# Side-chain changes in a minibinder against an ADF-H domain

The starting design was a helical minibinder of 78 residues, set against an ADF-H domain-containing protein from the fish group Percomorphaceae. Every structure and binding effect described here was computed, and none was measured.

Target sequence: MASGVQVHDDVKTIMDEMKVVKADSDQNERIRLVVLEIKDGFIVIEKVLREKDLANQDVFKQFLSLLEPSRCCYILYDCHFETKESSRKEELVFVMWAPETGHIKEKMRYASSKDSLKKILTGIKHELQMNDLSDYGTRQSFGERMGKGVVRLEGVDLA

Starting binder: SSPDEEDLFEFLLEFARNFRREARAAGLGQDPEGQALVLAELRPALVRKMYAIIGVVFPDRDPDELFARIYRRLEPYL

The binder laid its first two helices against a helical patch of the target. From helix 1, Asp4 met target Ile104, Leu8 met Met108, and Phe11 covered Met108, Arg109 and Ser112. From helix 2, Ile53, Val56 and Val57 together spanned target Ile104, Lys107, Met108, Ala111, Ser112 and the strand residue Gln129, while Lys49 hydrogen-bonded to the backbone of Ser112. Farther along helix 1, binder Phe15, Asn18 and Glu22 lay beside the target's N-terminal tail, Met1 to Ser3.

Each mutant was compared with the parent sequence, meaning the best design up to that point. All changes were in the binder.

1. F11I came out behind the starting design in the prediction and was not kept. The Phe11 ring had rested on target Met108, Arg109 and Ser112, and with isoleucine there the binder could not be placed reliably. Isoleucine is also hydrophobic, but its shorter, branched shape probably could not cover the same surface.

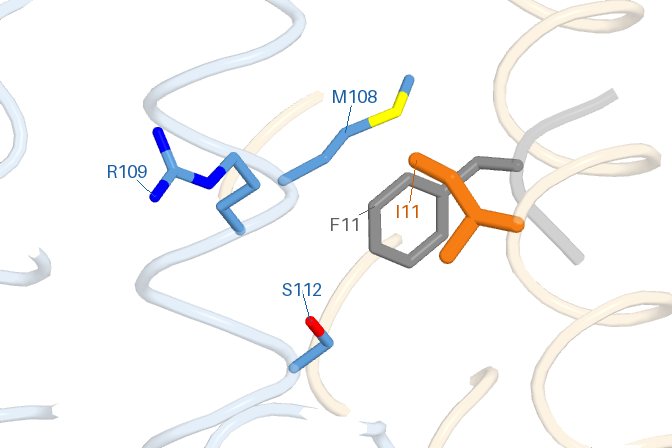
F11I, with the old side chain in gray, the new one in orange, and target Met108, Arg109 and Ser112 in blue. Here and below, any dashes link polar atoms that lie close in one sampled model; the text follows the consensus of the predictions, so the two can differ.

2. With E22R, predicted binding was stronger, and this mutant became the parent sequence. Glu22 had touched target Met1 and hydrogen-bonded to the backbone of Ala2, whereas arginine kept only the Met1 contact. Elsewhere, binder Val56 gained target Met96 and binder Asn18 lost Ala2. A long hydrogen-bond donor may suit a tail with exposed backbone carbonyls, but these contacts did not clearly explain the gain.

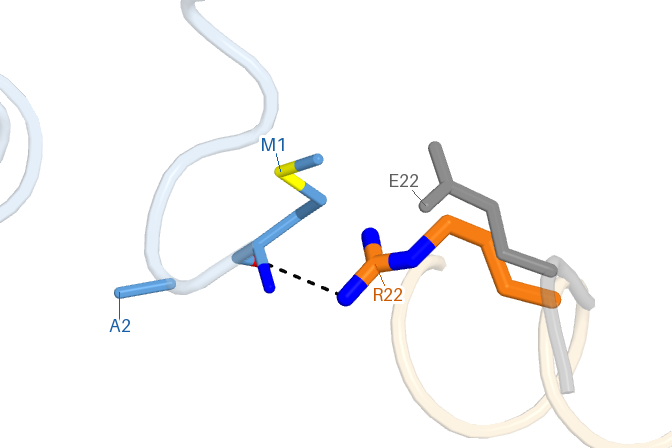
E22R beside target Met1 and Ala2.

3. F15W left predicted affinity about where it was, so Phe15 stayed. In the parent sequence, this helix 1 residue lay against target Ala2 and Ser3, while the larger tryptophan found no consistent partner. Losing those contacts at no evident cost suggests that the phenyl ring contributed little.

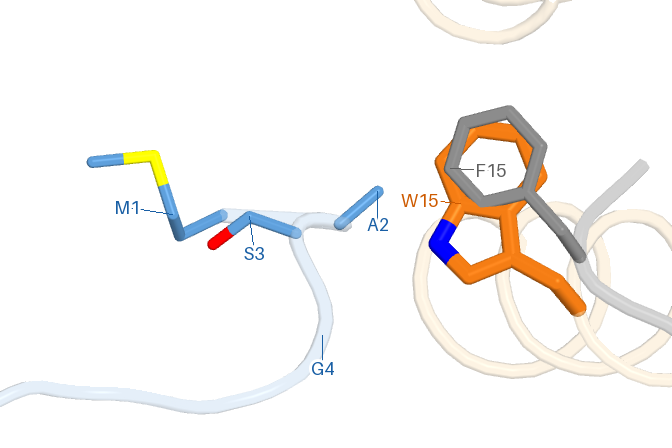
F15W with the target's tail, Met1 through Gly4.

4. Q35D scored level with the parent sequence in the model and was set aside. Neither glutamine nor aspartate at this helix 2 position made lasting contact with the target, so the added negative charge presumably had nothing to act on across the interface.

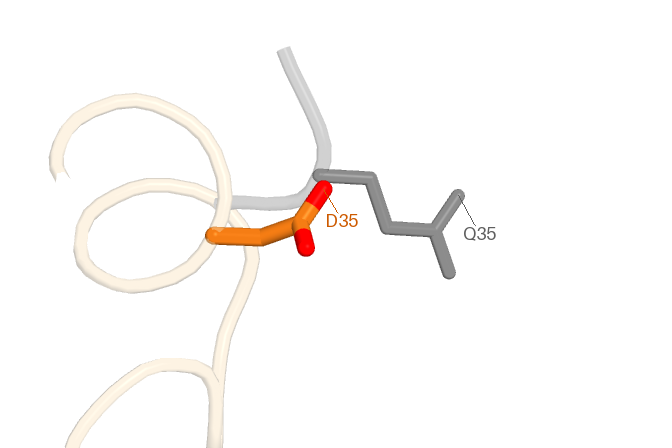
Q35D, with no target residue near enough to be drawn.

5. Predicted affinity fell with F11L, and phenylalanine was retained. Its ring had been lying on target Met108 and Arg109, and the leucine mutant gave no trustworthy bound arrangement. Leucine favors helices more than isoleucine does, so the shared result points toward the loss of the broad aromatic face as the likely cause.

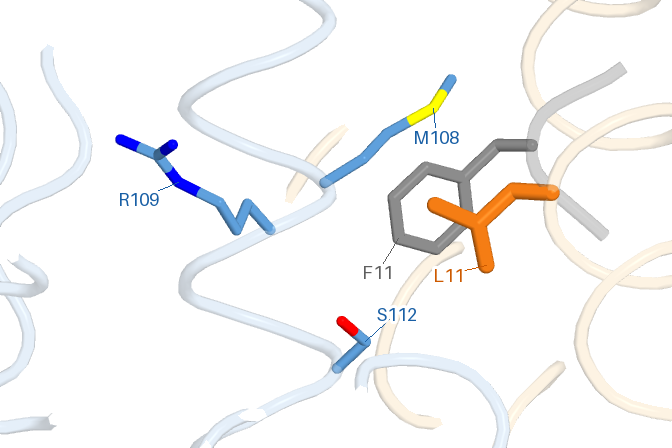
F11L facing target Met108, Arg109 and Ser112.

6. G55R made no real difference to predicted binding and was not carried forward. Gly55, in helix 2, had formed a hydrogen bond to target Gln129 through its backbone. Arginine held no regular contact with the target, although binder Arg22 picked up target Ala2. The loss and gain may have balanced, or both may have been minor.

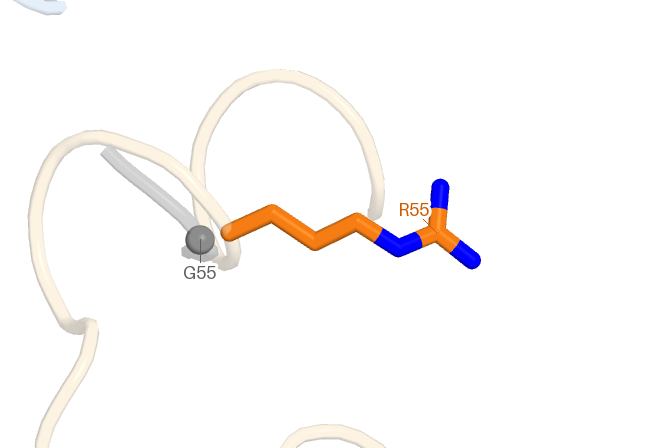
G55R, with no target residue within drawing range.

7. The V57T mutant was less likely to bind, by the model, and was dropped. Threonine at this helix 2 site touched the same target residues as valine, Ile104, Lys107 and Met108, while neighboring binder Val56 lost target Gln129. The two side chains are nearly the same shape, but threonine replaces a methyl with a hydroxyl. Burying that polar group in largely nonpolar surroundings probably carried a cost.

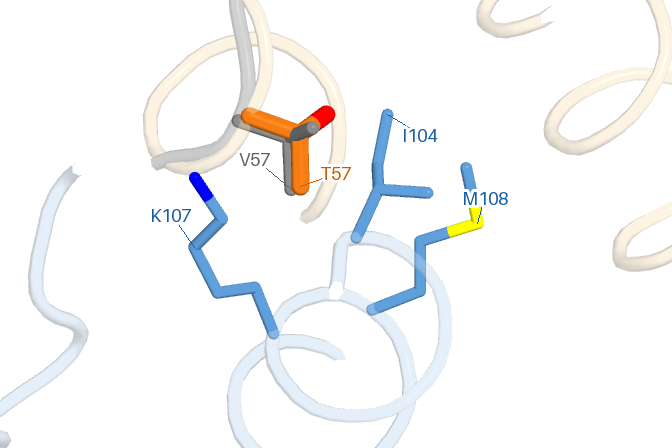
V57T against target Ile104, Lys107 and Met108.

8. V56L weakened predicted binding, so valine remained. Val56, in helix 2, had met target Met96, Ala111 and Gln129. Leucine kept Ala111 and Gln129, gave up Met96, and reached Ala98 and Lys107. A longer reach does not guarantee a better fit, and the compact valine may have sat more comfortably between the target's helix and strands.

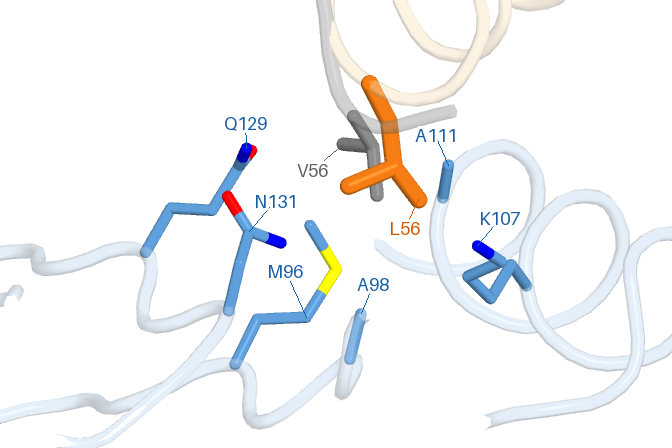
V56L among target Met96, Ala98, Lys107, Ala111, Gln129 and Asn131.

9. Y77F came out about even in the prediction, and the parent sequence stood. The change removed a hydroxyl from helix 3, where neither ring engaged the target in a sustained way, which is consistent with a position outside the interface.

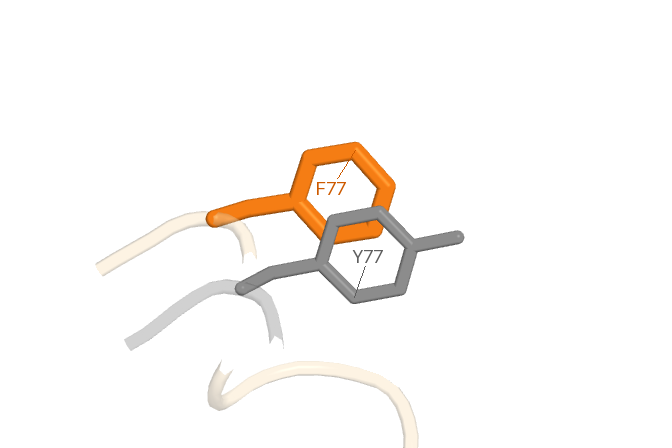
Y77F, with no target residue close enough to show.

10. Predicted affinity rose with L8F, which was carried forward. Both leucine and phenylalanine leaned on target Met108, but aromatic rings often pair well with methionine's polarizable sulfur. Binder Phe19 also gained target Met1 and Ser3, and binder Ala23 gained Met1, while Val56 lost target Met96 and Gln129. The larger ring may therefore have helped partly by changing how helix 1 was seated.

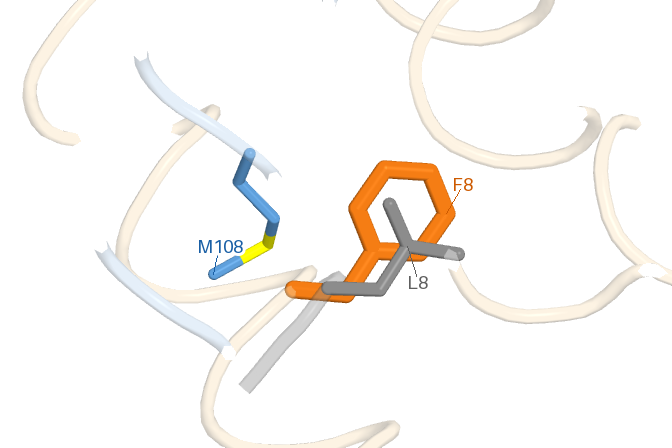
L8F next to target Met108.

11. D7A came out ahead in the prediction and joined the parent sequence. Asp7, in helix 1, had only grazed target Ile104, Lys105 and Met108. Alanine settled against Ile104, and binder Val56 regained target Gln129. A small methyl group likely suited this hydrophobic edge better than a carboxylate that needs water, and alanine's preference for helices may also have helped.

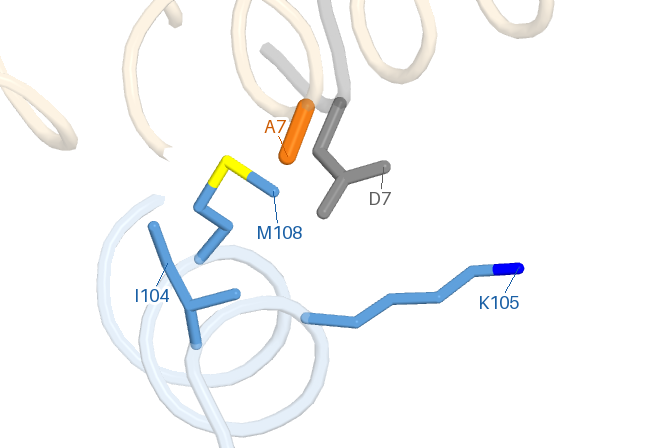
D7A near target Ile104, Lys105 and Met108.

12. The model scored E41L below the parent sequence, so Glu41 stayed. This helix 2 glutamate had just brushed target Met1, and leucine made no persistent contact. So small a difference does not explain the result, though an exposed hydrophobic group or the lost charge could have played a part.

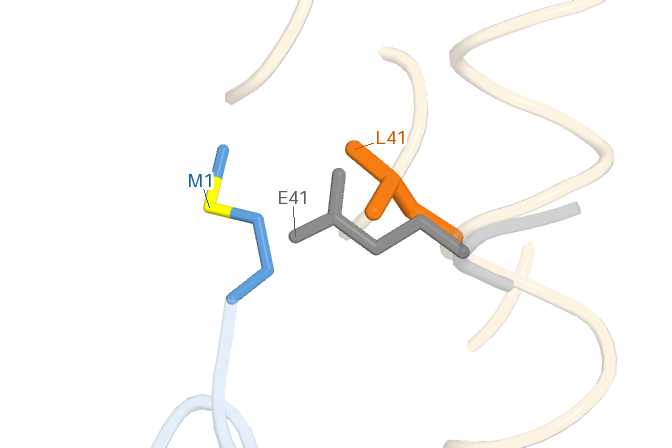
E41L with target Met1.

13. For F11Q, predicted binding was weaker, and the change was discarded. Phenylalanine had contacted target Met108 and Arg109, but glutamine reached only Met108. A new backbone hydrogen bond from binder Val56 to target Asn131 evidently did not compensate. Isoleucine, leucine and glutamine had all fallen short here, which suggests that the ring's size and flatness mattered beyond hydrophobicity alone.

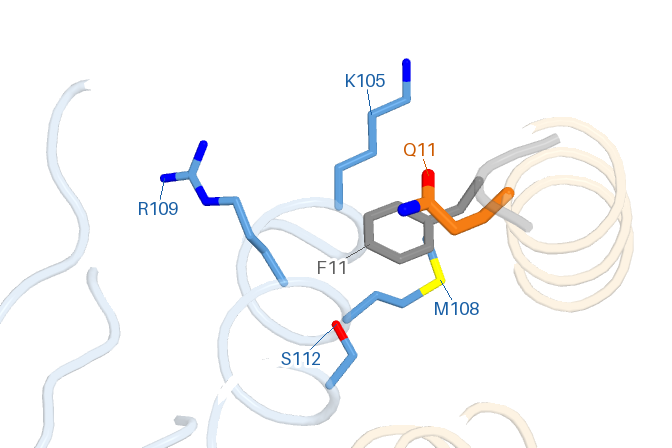
F11Q alongside target Lys105, Met108, Arg109 and Ser112.

14. K49F was about as likely to bind as the parent sequence, by the model, and was not adopted. Lys49, in helix 2, had rested against target Ser112 and hydrogen-bonded to its backbone. Phenylalanine lost the bond, stayed against Ser112 and added target Ser3. Either the new contact offset the loss, or the bond had been worth little.

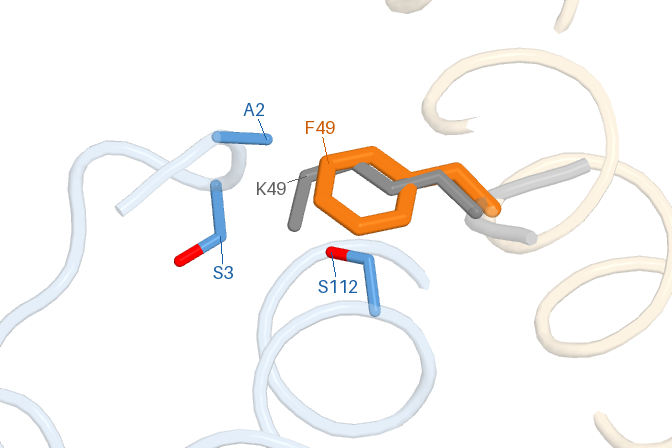
K49F beside target Ala2, Ser3 and Ser112.

15. R22Y came out behind in the prediction, leaving arginine in place. In the current parent sequence, Arg22 hydrogen-bonded to the backbone of target Ala2. Tyrosine lay along Met1, Ala2 and Ser3 without that bond. Since glutamate had made such a bond and still trailed arginine, the advantage may have come from arginine's positive charge and flexible reach.

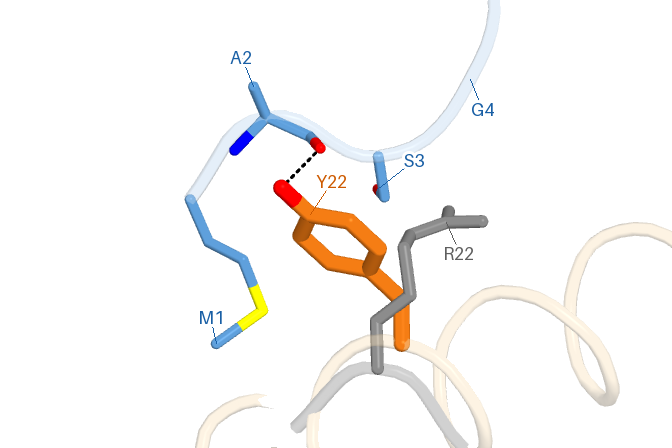
R22Y along target Met1, Ala2, Ser3 and Gly4.

16. K49A raised predicted affinity and was kept. Alanine gave up lysine's hydrogen bond and only skimmed target Ser112. Binder Arg22 traded its bond to target Ala2 for contact with Gly4, and binder Val57 lost target Lys107. These contacts do not account for the gain. One possibility is that alanine steadied the helix and spared the interface a large side chain, which phenylalanine would not have done.

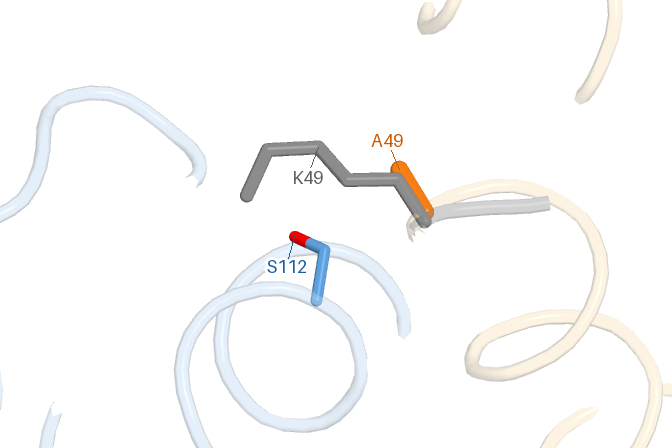
K49A opposite target Ser112.

17. F15Q+P59R scored above the parent sequence in the model, and both changes were kept. Gln15 touched target Ser3, as phenylalanine had. In the loop after helix 2, Pro59 had had no stable partner, whereas arginine formed a salt bridge with target Glu100 and both touched and hydrogen-bonded to Asn131. Binder Arg22 also left target Gly4 and bonded to the backbone of Met1. The Arg59 contacts offer a plausible explanation, but glutamine may also suit the polar Ser3, and neither change was tested alone.

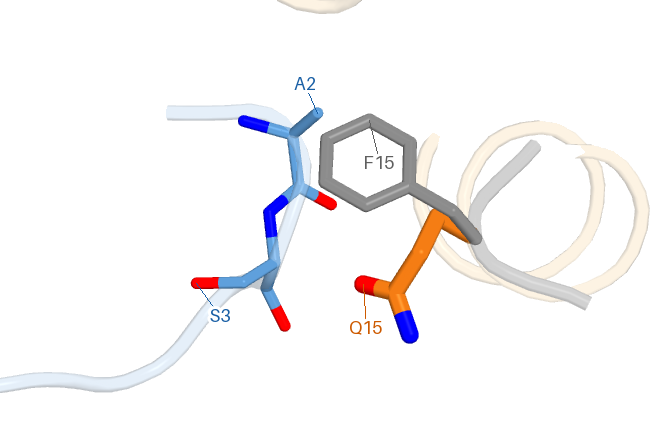
The F15Q change with target Ala2 and Ser3.

The best design overall carried D7A+L8F+F15Q+E22R+K49A+P59R. It came out far ahead of the starting design in the prediction, and its interface was modelled with confidence.

Final binder: SSPDEEAFFEFLLEQARNFRRRARAAGLGQDPEGQALVLAELRPALVRAMYAIIGVVFRDRDPDELFARIYRRLEPYL

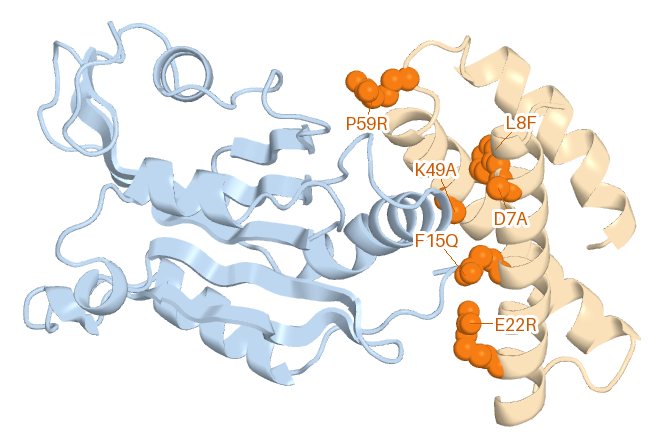
The whole final complex, with the target in pale blue, the binder in pale orange, and side chains that differ from the start as orange spheres.

For this target, the predictions favor a close nonpolar fit over the helix running from Ile104 to Ser112. On binder helix 1, that means phenylalanine at positions 8 and 11 around target Met108, and a small alanine at 7, which joins Asp4 against target Ile104. On helix 2, Ile53 and compact valines at 56 and 57 complete the patch, and alanine is preferred to lysine or phenylalanine at 49.

Around that center, the predictions favor polar contacts. Binder Arg22 reaches the backbone of the target's tail, and the Gly55 backbone meets target Gln129. Gln15 and Arg59 are supported as a pair, the first beside target Ser3 and the second engaging Glu100 and Asn131.

The modelled results argue against replacing the ring at binder position 11 with isoleucine, leucine or glutamine, lengthening Val56, adding a hydroxyl at 57, or placing tyrosine at 22 or leucine at 41. The changes tried away from the interface, at 35 and 77, left predicted binding about the same. Touching more target residues was an unreliable guide, and the predictions seemed instead to favor side chains whose size and polarity matched the surface they faced.